The target is the TIR-like domain of MTH538. The site under study is a mostly helical surface bordered by loops, and the binder is a 64-residue minibinder.

Target sequence: MVRKKVFVSYDHENDRQYRHMLEEWNTNPDFEFCFSSLSPNEVKKEDIMHAKEVITSKIKETDYTFVITGKDANKENKFHEDIGYRNWQNFEIAVSKANNKKLAGIKLNKKFESPQEIVGCGVKSAMSFTKEAILKALKDA

Starting binder: KYFVEIIEKDGIVNAIFSDENGKPMFAPELGDLRSSAKSMIDDGMSIEEVKEFLEEYFDNNFEN

At one end of the site lie the target's polar H12, R16, Q17, R19 and H20. Its Y18, M21, W25 and F129 form a hydrophobic patch, edged by E24, T27, N28, T130 and K131. The binder presents its first helix (contacts from D32 to D43), a short loop, and its second helix (F53, Y57 and N61). All structures and changes in binding described here are computed, not measured.

The D32->Q variant, set against the starting design, is a stronger predicted binder. Binder D32, in the first helix, holds a negative charge close to the target's E24. Glutamine stays against that residue and hydrogen bonds to its backbone. Trading like charges for a neutral polar contact plausibly helps, and this variant becomes the current lead.

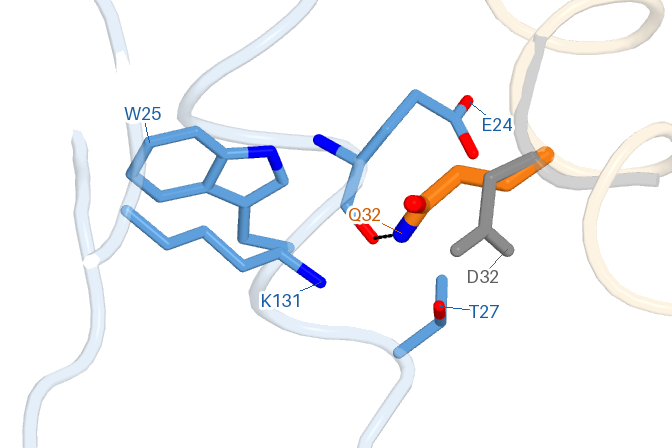
D32->Q beside target E24, W25, T27 and K131, with the old side chain in gray, the new one in orange and target residues in blue. Here and below, any dashes link polar atoms that lie close in one sampled model; only those that persist from model to model count as bonds in the text.

With L33->M + S36->A present, the binder's hold is predicted to tighten. Both positions are in the first helix. M33 only grazes target M21, which L33 rested against, while A36 keeps the serine's contact with M21 and gives up target E24. Binder F53 now reaches target F129, and binder D43 loses its salt bridge to target R19. Alanine favors helices and suits a nonpolar neighbor, but neither substitution can be credited separately. Both enter the current lead.

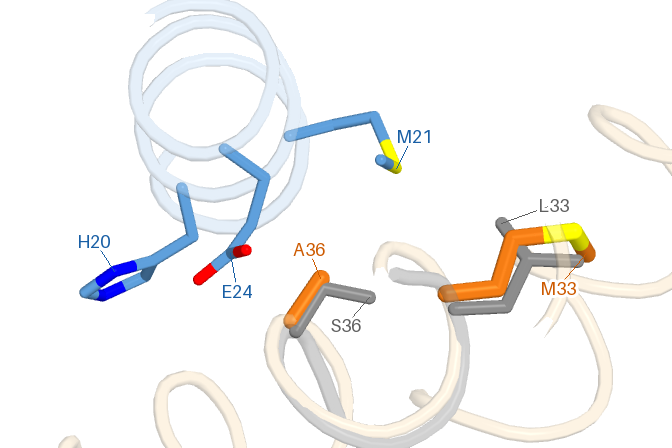
S36->A and L33->M with target H20, M21 and E24.

For modelled binding, D43->E is harmful. Binder D43, at the end of the first helix, hydrogen bonds to target H12 and H20 and makes a backbone hydrogen bond with R16. Glutamate keeps the histidine bonds and adds a salt bridge to R19, but the backbone bond goes, as does binder F53's contact with target F129. The longer side chain may fit less well even though its charge is suitable. D43 stays.

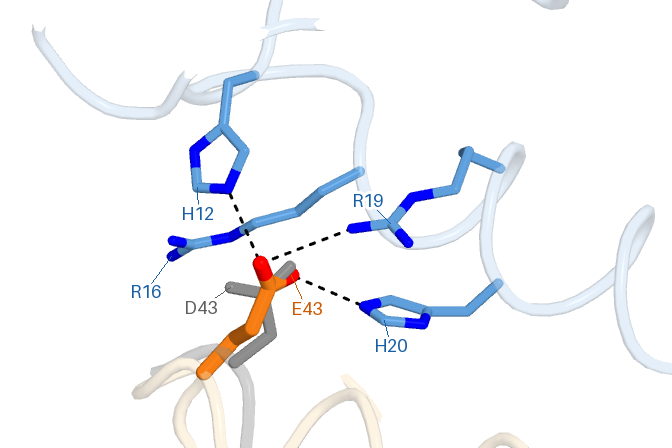
D43->E among target H12, R16, R19 and H20.

The D43->V + Y57->F variant is expected to bind far less strongly than the current lead. It yields no reliable model of the complex, so its contacts are unknown. Valine cannot supply the aspartate's hydrogen bonds to the target histidines, and phenylalanine lacks the hydroxyl with which Y57, in the second helix, bonds to target W25. Either loss could matter, and both are discarded.

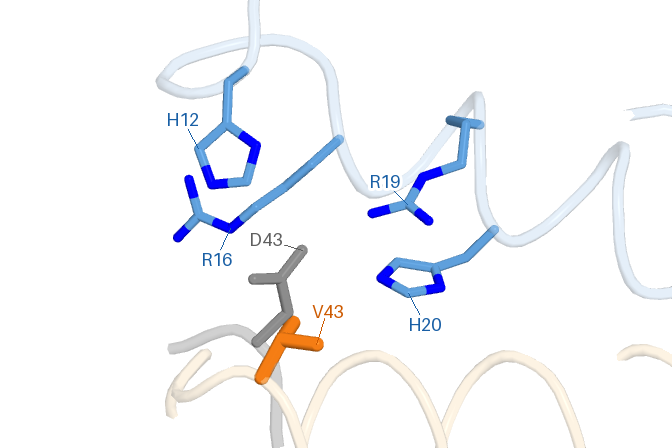
D43->V with target H12, R16, R19 and H20.

A36->D is predicted to be highly unfavorable for binding. The binder's alanine sits against target M21, and with aspartate there the complex cannot be placed with confidence. A charge pressed against methionine, near the acidic target E24, is a likely cause. The alanine is retained.

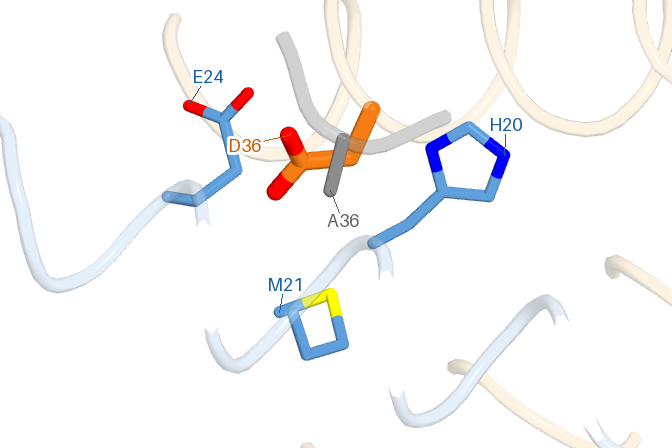
A36->D near target H20, M21 and E24.

In the Q32->D + D59->E variant, computed binding is roughly preserved. Binder D32 keeps the glutamine's hydrogen bond to target T27, but loses the one to the E24 backbone and restores the like-charge pairing. Binder S35 also lets go of E24, while D43 regains target R19. Position 59, in the second helix, has no steady contact either way. The salt bridge may offset the losses, so the earlier advantage of glutamine seems to depend on context. The current lead is unchanged.

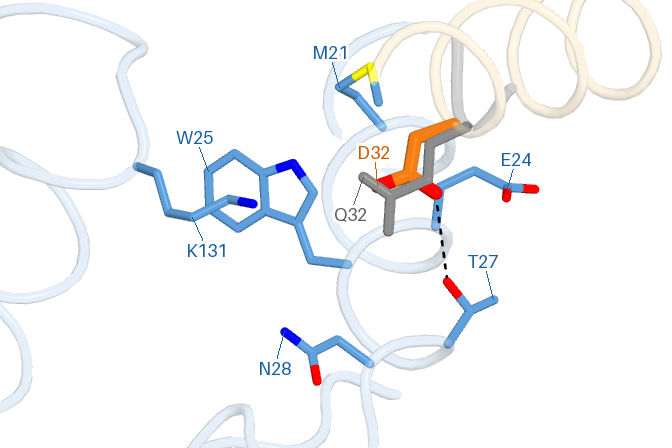
Q32->D with target M21, E24, W25, T27, N28 and K131.

Compared with the current lead, the D43->M variant is a far weaker predicted binder. No dependable arrangement of the complex emerges. Methionine is long and nonpolar, a poor substitute for a carboxylate among the target's histidines and arginines, and this substitution alone is enough for a large loss. It is dropped.

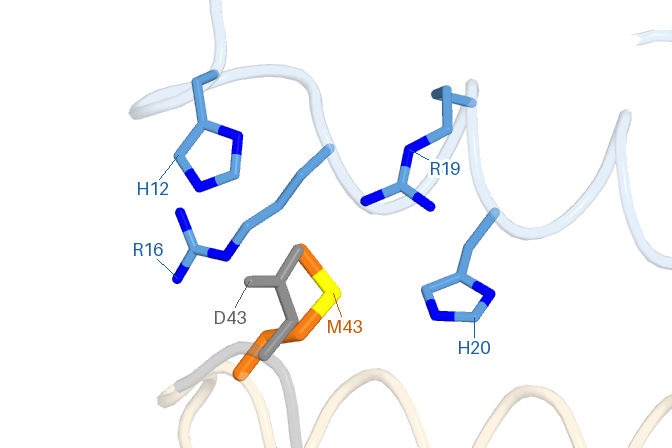
D43->M beside target H12, R16, R19 and H20.

With A36->P + F53->Y, the modelled hold loosens greatly. In the current lead, A36 touches target M21, and F53, in the second helix, nestles among target Q17, Y18, M21 and F129. The variant's position on the target is too uncertain to read contacts from. Proline could distort the first helix and tyrosine adds a hydroxyl to a largely nonpolar patch, but the pair does not separate these effects. Neither is kept.

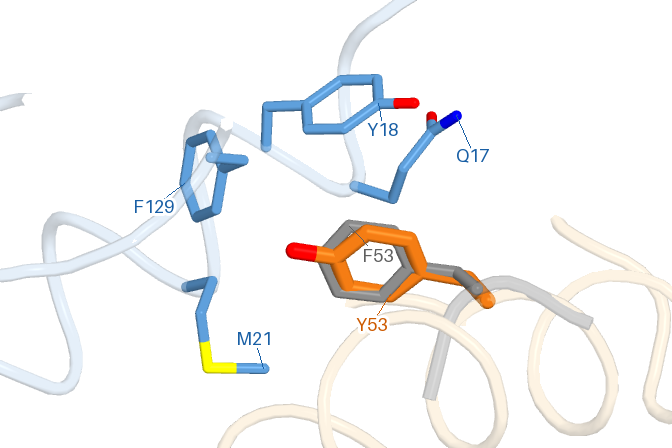
F53->Y with target Q17, Y18, M21 and F129.

For predicted binding, M25->L + F58->L is beneficial. Binder position 25 lies in a loop and 58 in the second helix, and neither touches the target steadily before or after. The contacts do not explain the gain, though a change in the binder's own packing is possible. Both leucines join the current lead.

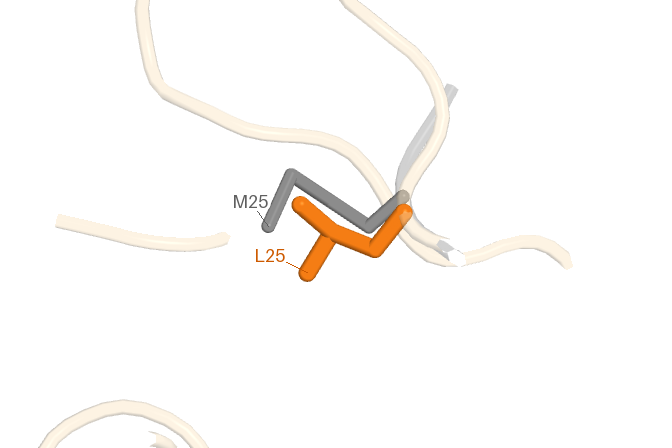
The binder's M25->L, with no target residue close enough to be drawn.

The P24->E + L54->F variant is expected to bind much less strongly. Binder position 24 is in a loop and stays off the target. F54, in the second helix, brushes target M21, where leucine had no steady contact. Binder A36 picks up target E24 and D43 bridges to R19, yet these additions do not rescue the variant. Losing a rigid proline or adding bulk could disturb the fold, and the pair is set aside.

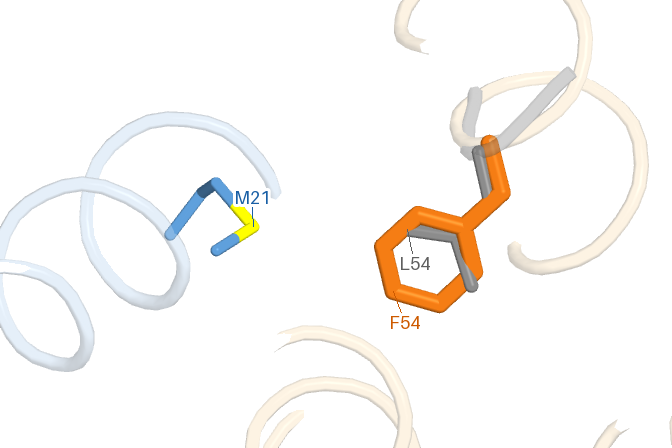
L54->F next to target M21.

F53->Y on its own is strongly unfavorable for modelled binding. The tyrosine still lies against target Q17, Y18 and M21 but no longer reaches F129, while binder A36 and M40 pick up target E24 and M21 respectively. The hydroxyl gains no hydrogen bond to the target, which suggests a polar group lodged where a plain ring fits better. F53 remains.

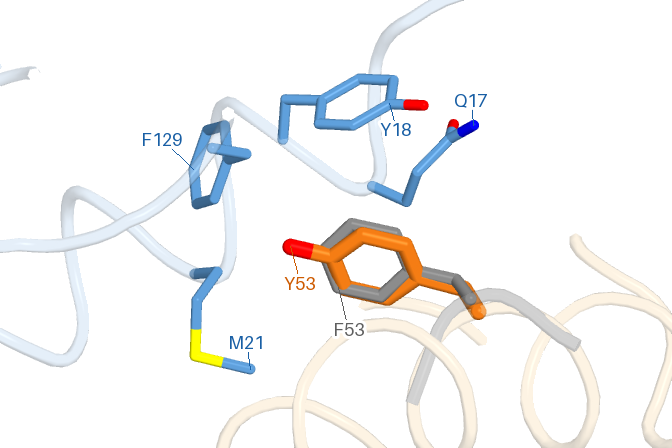
F53->Y among target Q17, Y18, M21 and F129.

With F3->K + S35->G, predicted binding is about unchanged. Binder position 3, in the first strand, is off the interface. In the first helix, glycine gives up the serine's hydrogen bond to target E24 and hardly reaches it, while binder Q32 gains contact with target W25 and A36 with E24. The serine's bond appears dispensable here, but the current lead stands.

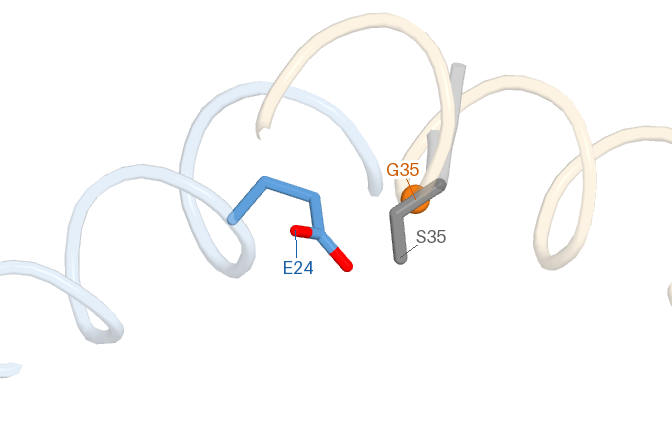
S35->G beside target E24.

The L54->F variant, set against the current lead, is a weaker binder in the prediction. The ring makes a new contact with target M21. Binder D43 no longer rests against target H12, although it bridges to R19, and A36 meets target E24. The extra bulk may shift how the helices sit. The loss is smaller than with P24->E + L54->F, implying that the loop substitution added to the cost there. L54 is kept.

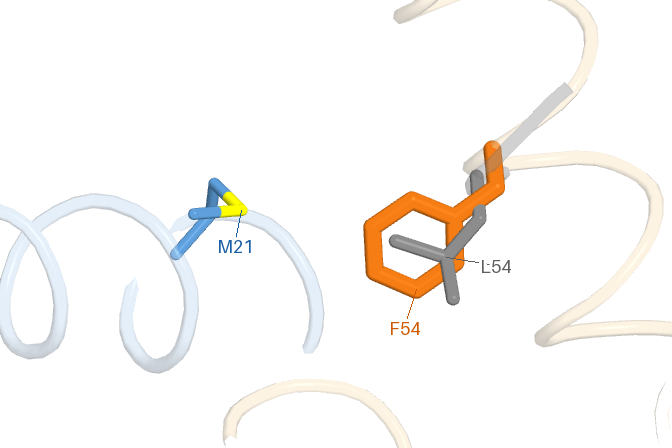
L54->F with target M21.

When M45->T + Y57->V is present, the hold is predicted to loosen sharply. In the loop between the binder's helices, M45 lies along target R16 and Q17, whereas threonine offers only a hydrogen bond to R16. Valine loses the tyrosine's contacts with target M21 and W25, hydrogen bond included, and only skims F129. Binder N61 also loses its bond to the F129 backbone. New contacts from the first helix apparently cannot make up for shrinking both side chains, and the variant is dropped.

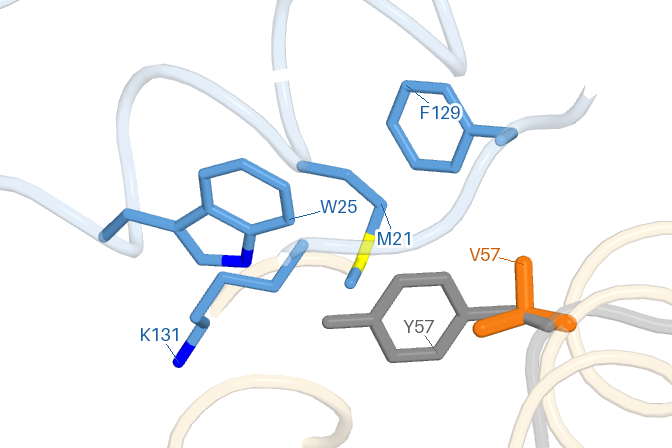
Y57->V with target M21, W25, F129 and K131.

For computed binding, D43->N + N61->M is very harmful. N43 merely rests against target H20, without any of the aspartate's hydrogen bonds. M61, late in the second helix, loses the bond to the target F129 backbone and scarcely meets T130. Binder S39 leaves target H20, while Q32 gains a bond to target K131. Polar anchors disappear at both ends of the site, so the loss cannot be assigned to one. Neither substitution is adopted.

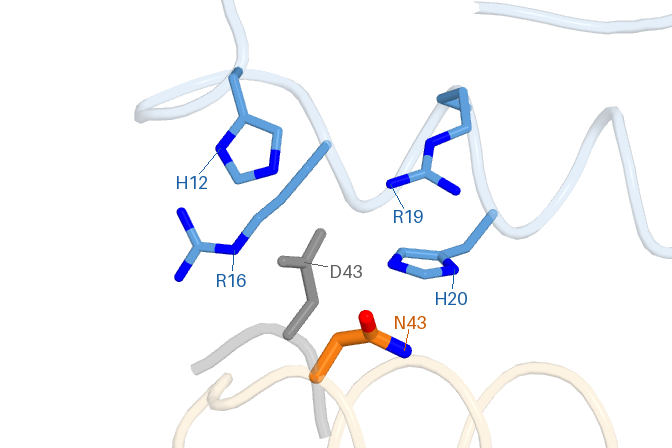
D43->N near target H12, R16, R19 and H20.

The S39->A variant probably binds about as strongly as the current lead, by prediction. Either side chain, in the first helix, sits against target H20, so the hydroxyl seems unnecessary. Binder S35 trades its hydrogen bond with target E24 for simple contact, again at no evident cost. The current lead keeps its serine.

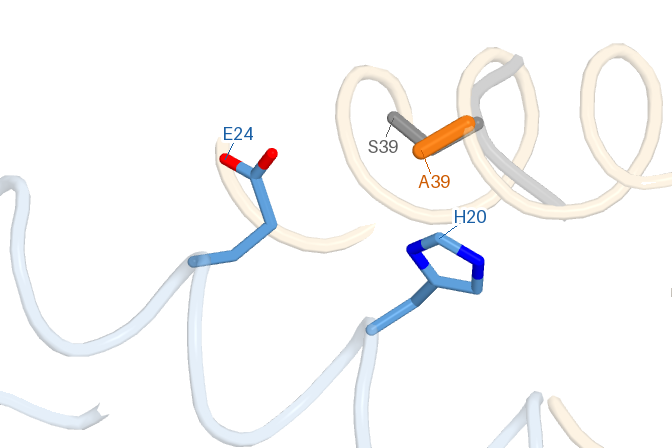
S39->A with target H20 and E24.

D43->E + Y57->F is predicted to be very unfavorable. Binder E43 bonds to target H12 and H20 and bridges to R19, but again lacks the backbone bond with R16. F57 touches target M21, W25 and F129 without the hydrogen bond to W25. Binder M40 gains contact with M21 as A36 loses it. The drop exceeds that for D43->E alone, hinting that the tyrosine hydroxyl matters, although that comparison used an earlier lead. Both are rejected.

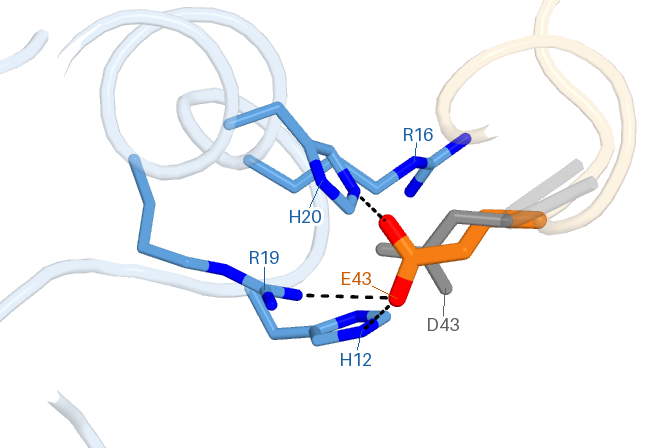
D43->E beside target H12, R16, R19 and H20.

In the S46->T variant, modelled binding is essentially preserved. This position in the binder's connecting loop has no steady target contact with either residue, consistent with a conservative change having little effect. It is not carried forward.

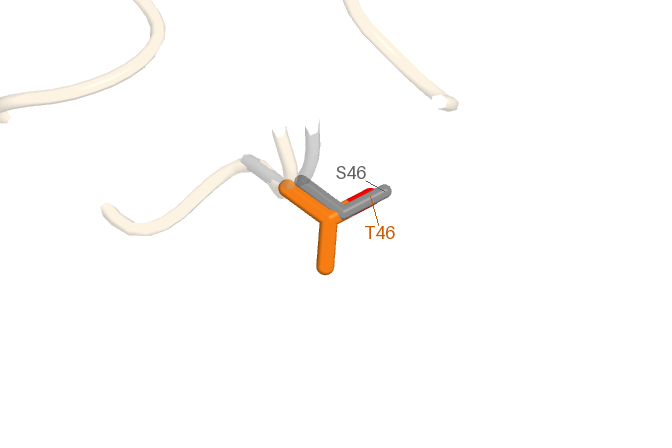
S46->T, with no target residue near enough to be shown.

Against the current lead, the S35->E + Y57->F variant is a weaker predicted binder. Binder E35 touches target E24 without the serine's hydrogen bond, putting acid beside acid. F57 keeps target M21 and F129 but loses W25 altogether, and binder D43 no longer lies against target R16. Because the serine's bond was expendable in other variants, the added charge or missing tyrosine hydroxyl is the likelier cause. The current lead stays.

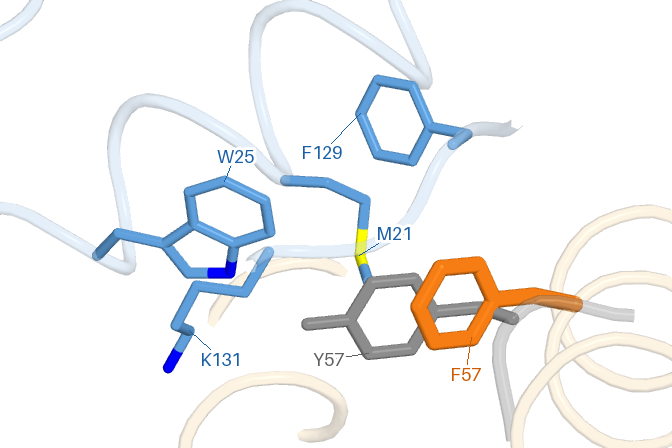
Y57->F with target M21, W25, F129 and K131.

The best design overall carries M25->L + D32->Q + L33->M + S36->A + F58->L. It is predicted to bind far better than the starting design, with a confidently modelled interface.

Final binder: KYFVEIIEKDGIVNAIFSDENGKPLFAPELGQMRSAAKSMIDDGMSIEEVKEFLEEYLDNNFEN

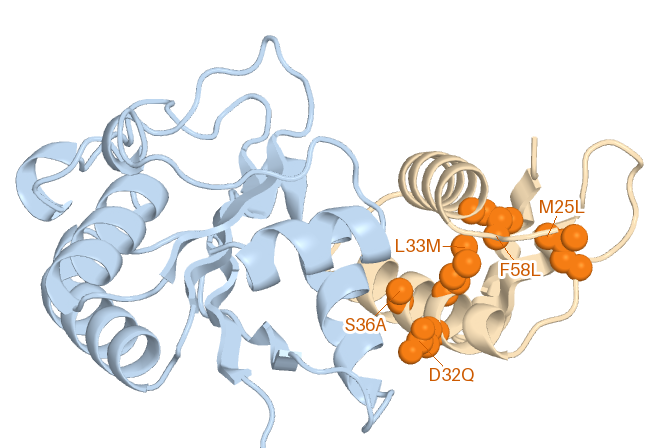
The whole final complex, with the target in pale blue, the binder in pale orange and side chains that differ from the start as orange spheres.

The predictions favor a short acid at binder position 43, hydrogen bonded to target H12 and H20. Glutamate does worse and methionine far worse, and a salt bridge to target R19 is no assurance of improvement. On the hydrophobic patch they favor phenylalanine over tyrosine at binder 53, and tyrosine at 57, where the hydroxyl bonds to target W25. Every variant replacing Y57 does worse, though each also carries another substitution. Binder M40 and M45 cover the region around target Q17, and N61 bonds to the target F129 backbone, but their individual contributions are untested.

Facing target M21 and E24, the models favor a small nonpolar residue at binder 36 and, less firmly, a neutral amide at 32. Binder 39 accepts alanine, and 35 accepts glycine in the one pairing tried. The leucines at binder 25 and 58 are worth keeping together despite their lack of target contact. The predictions argue against adding acids near target E24, especially at binder 36, and against proline within the first helix or an aromatic ring at binder 54.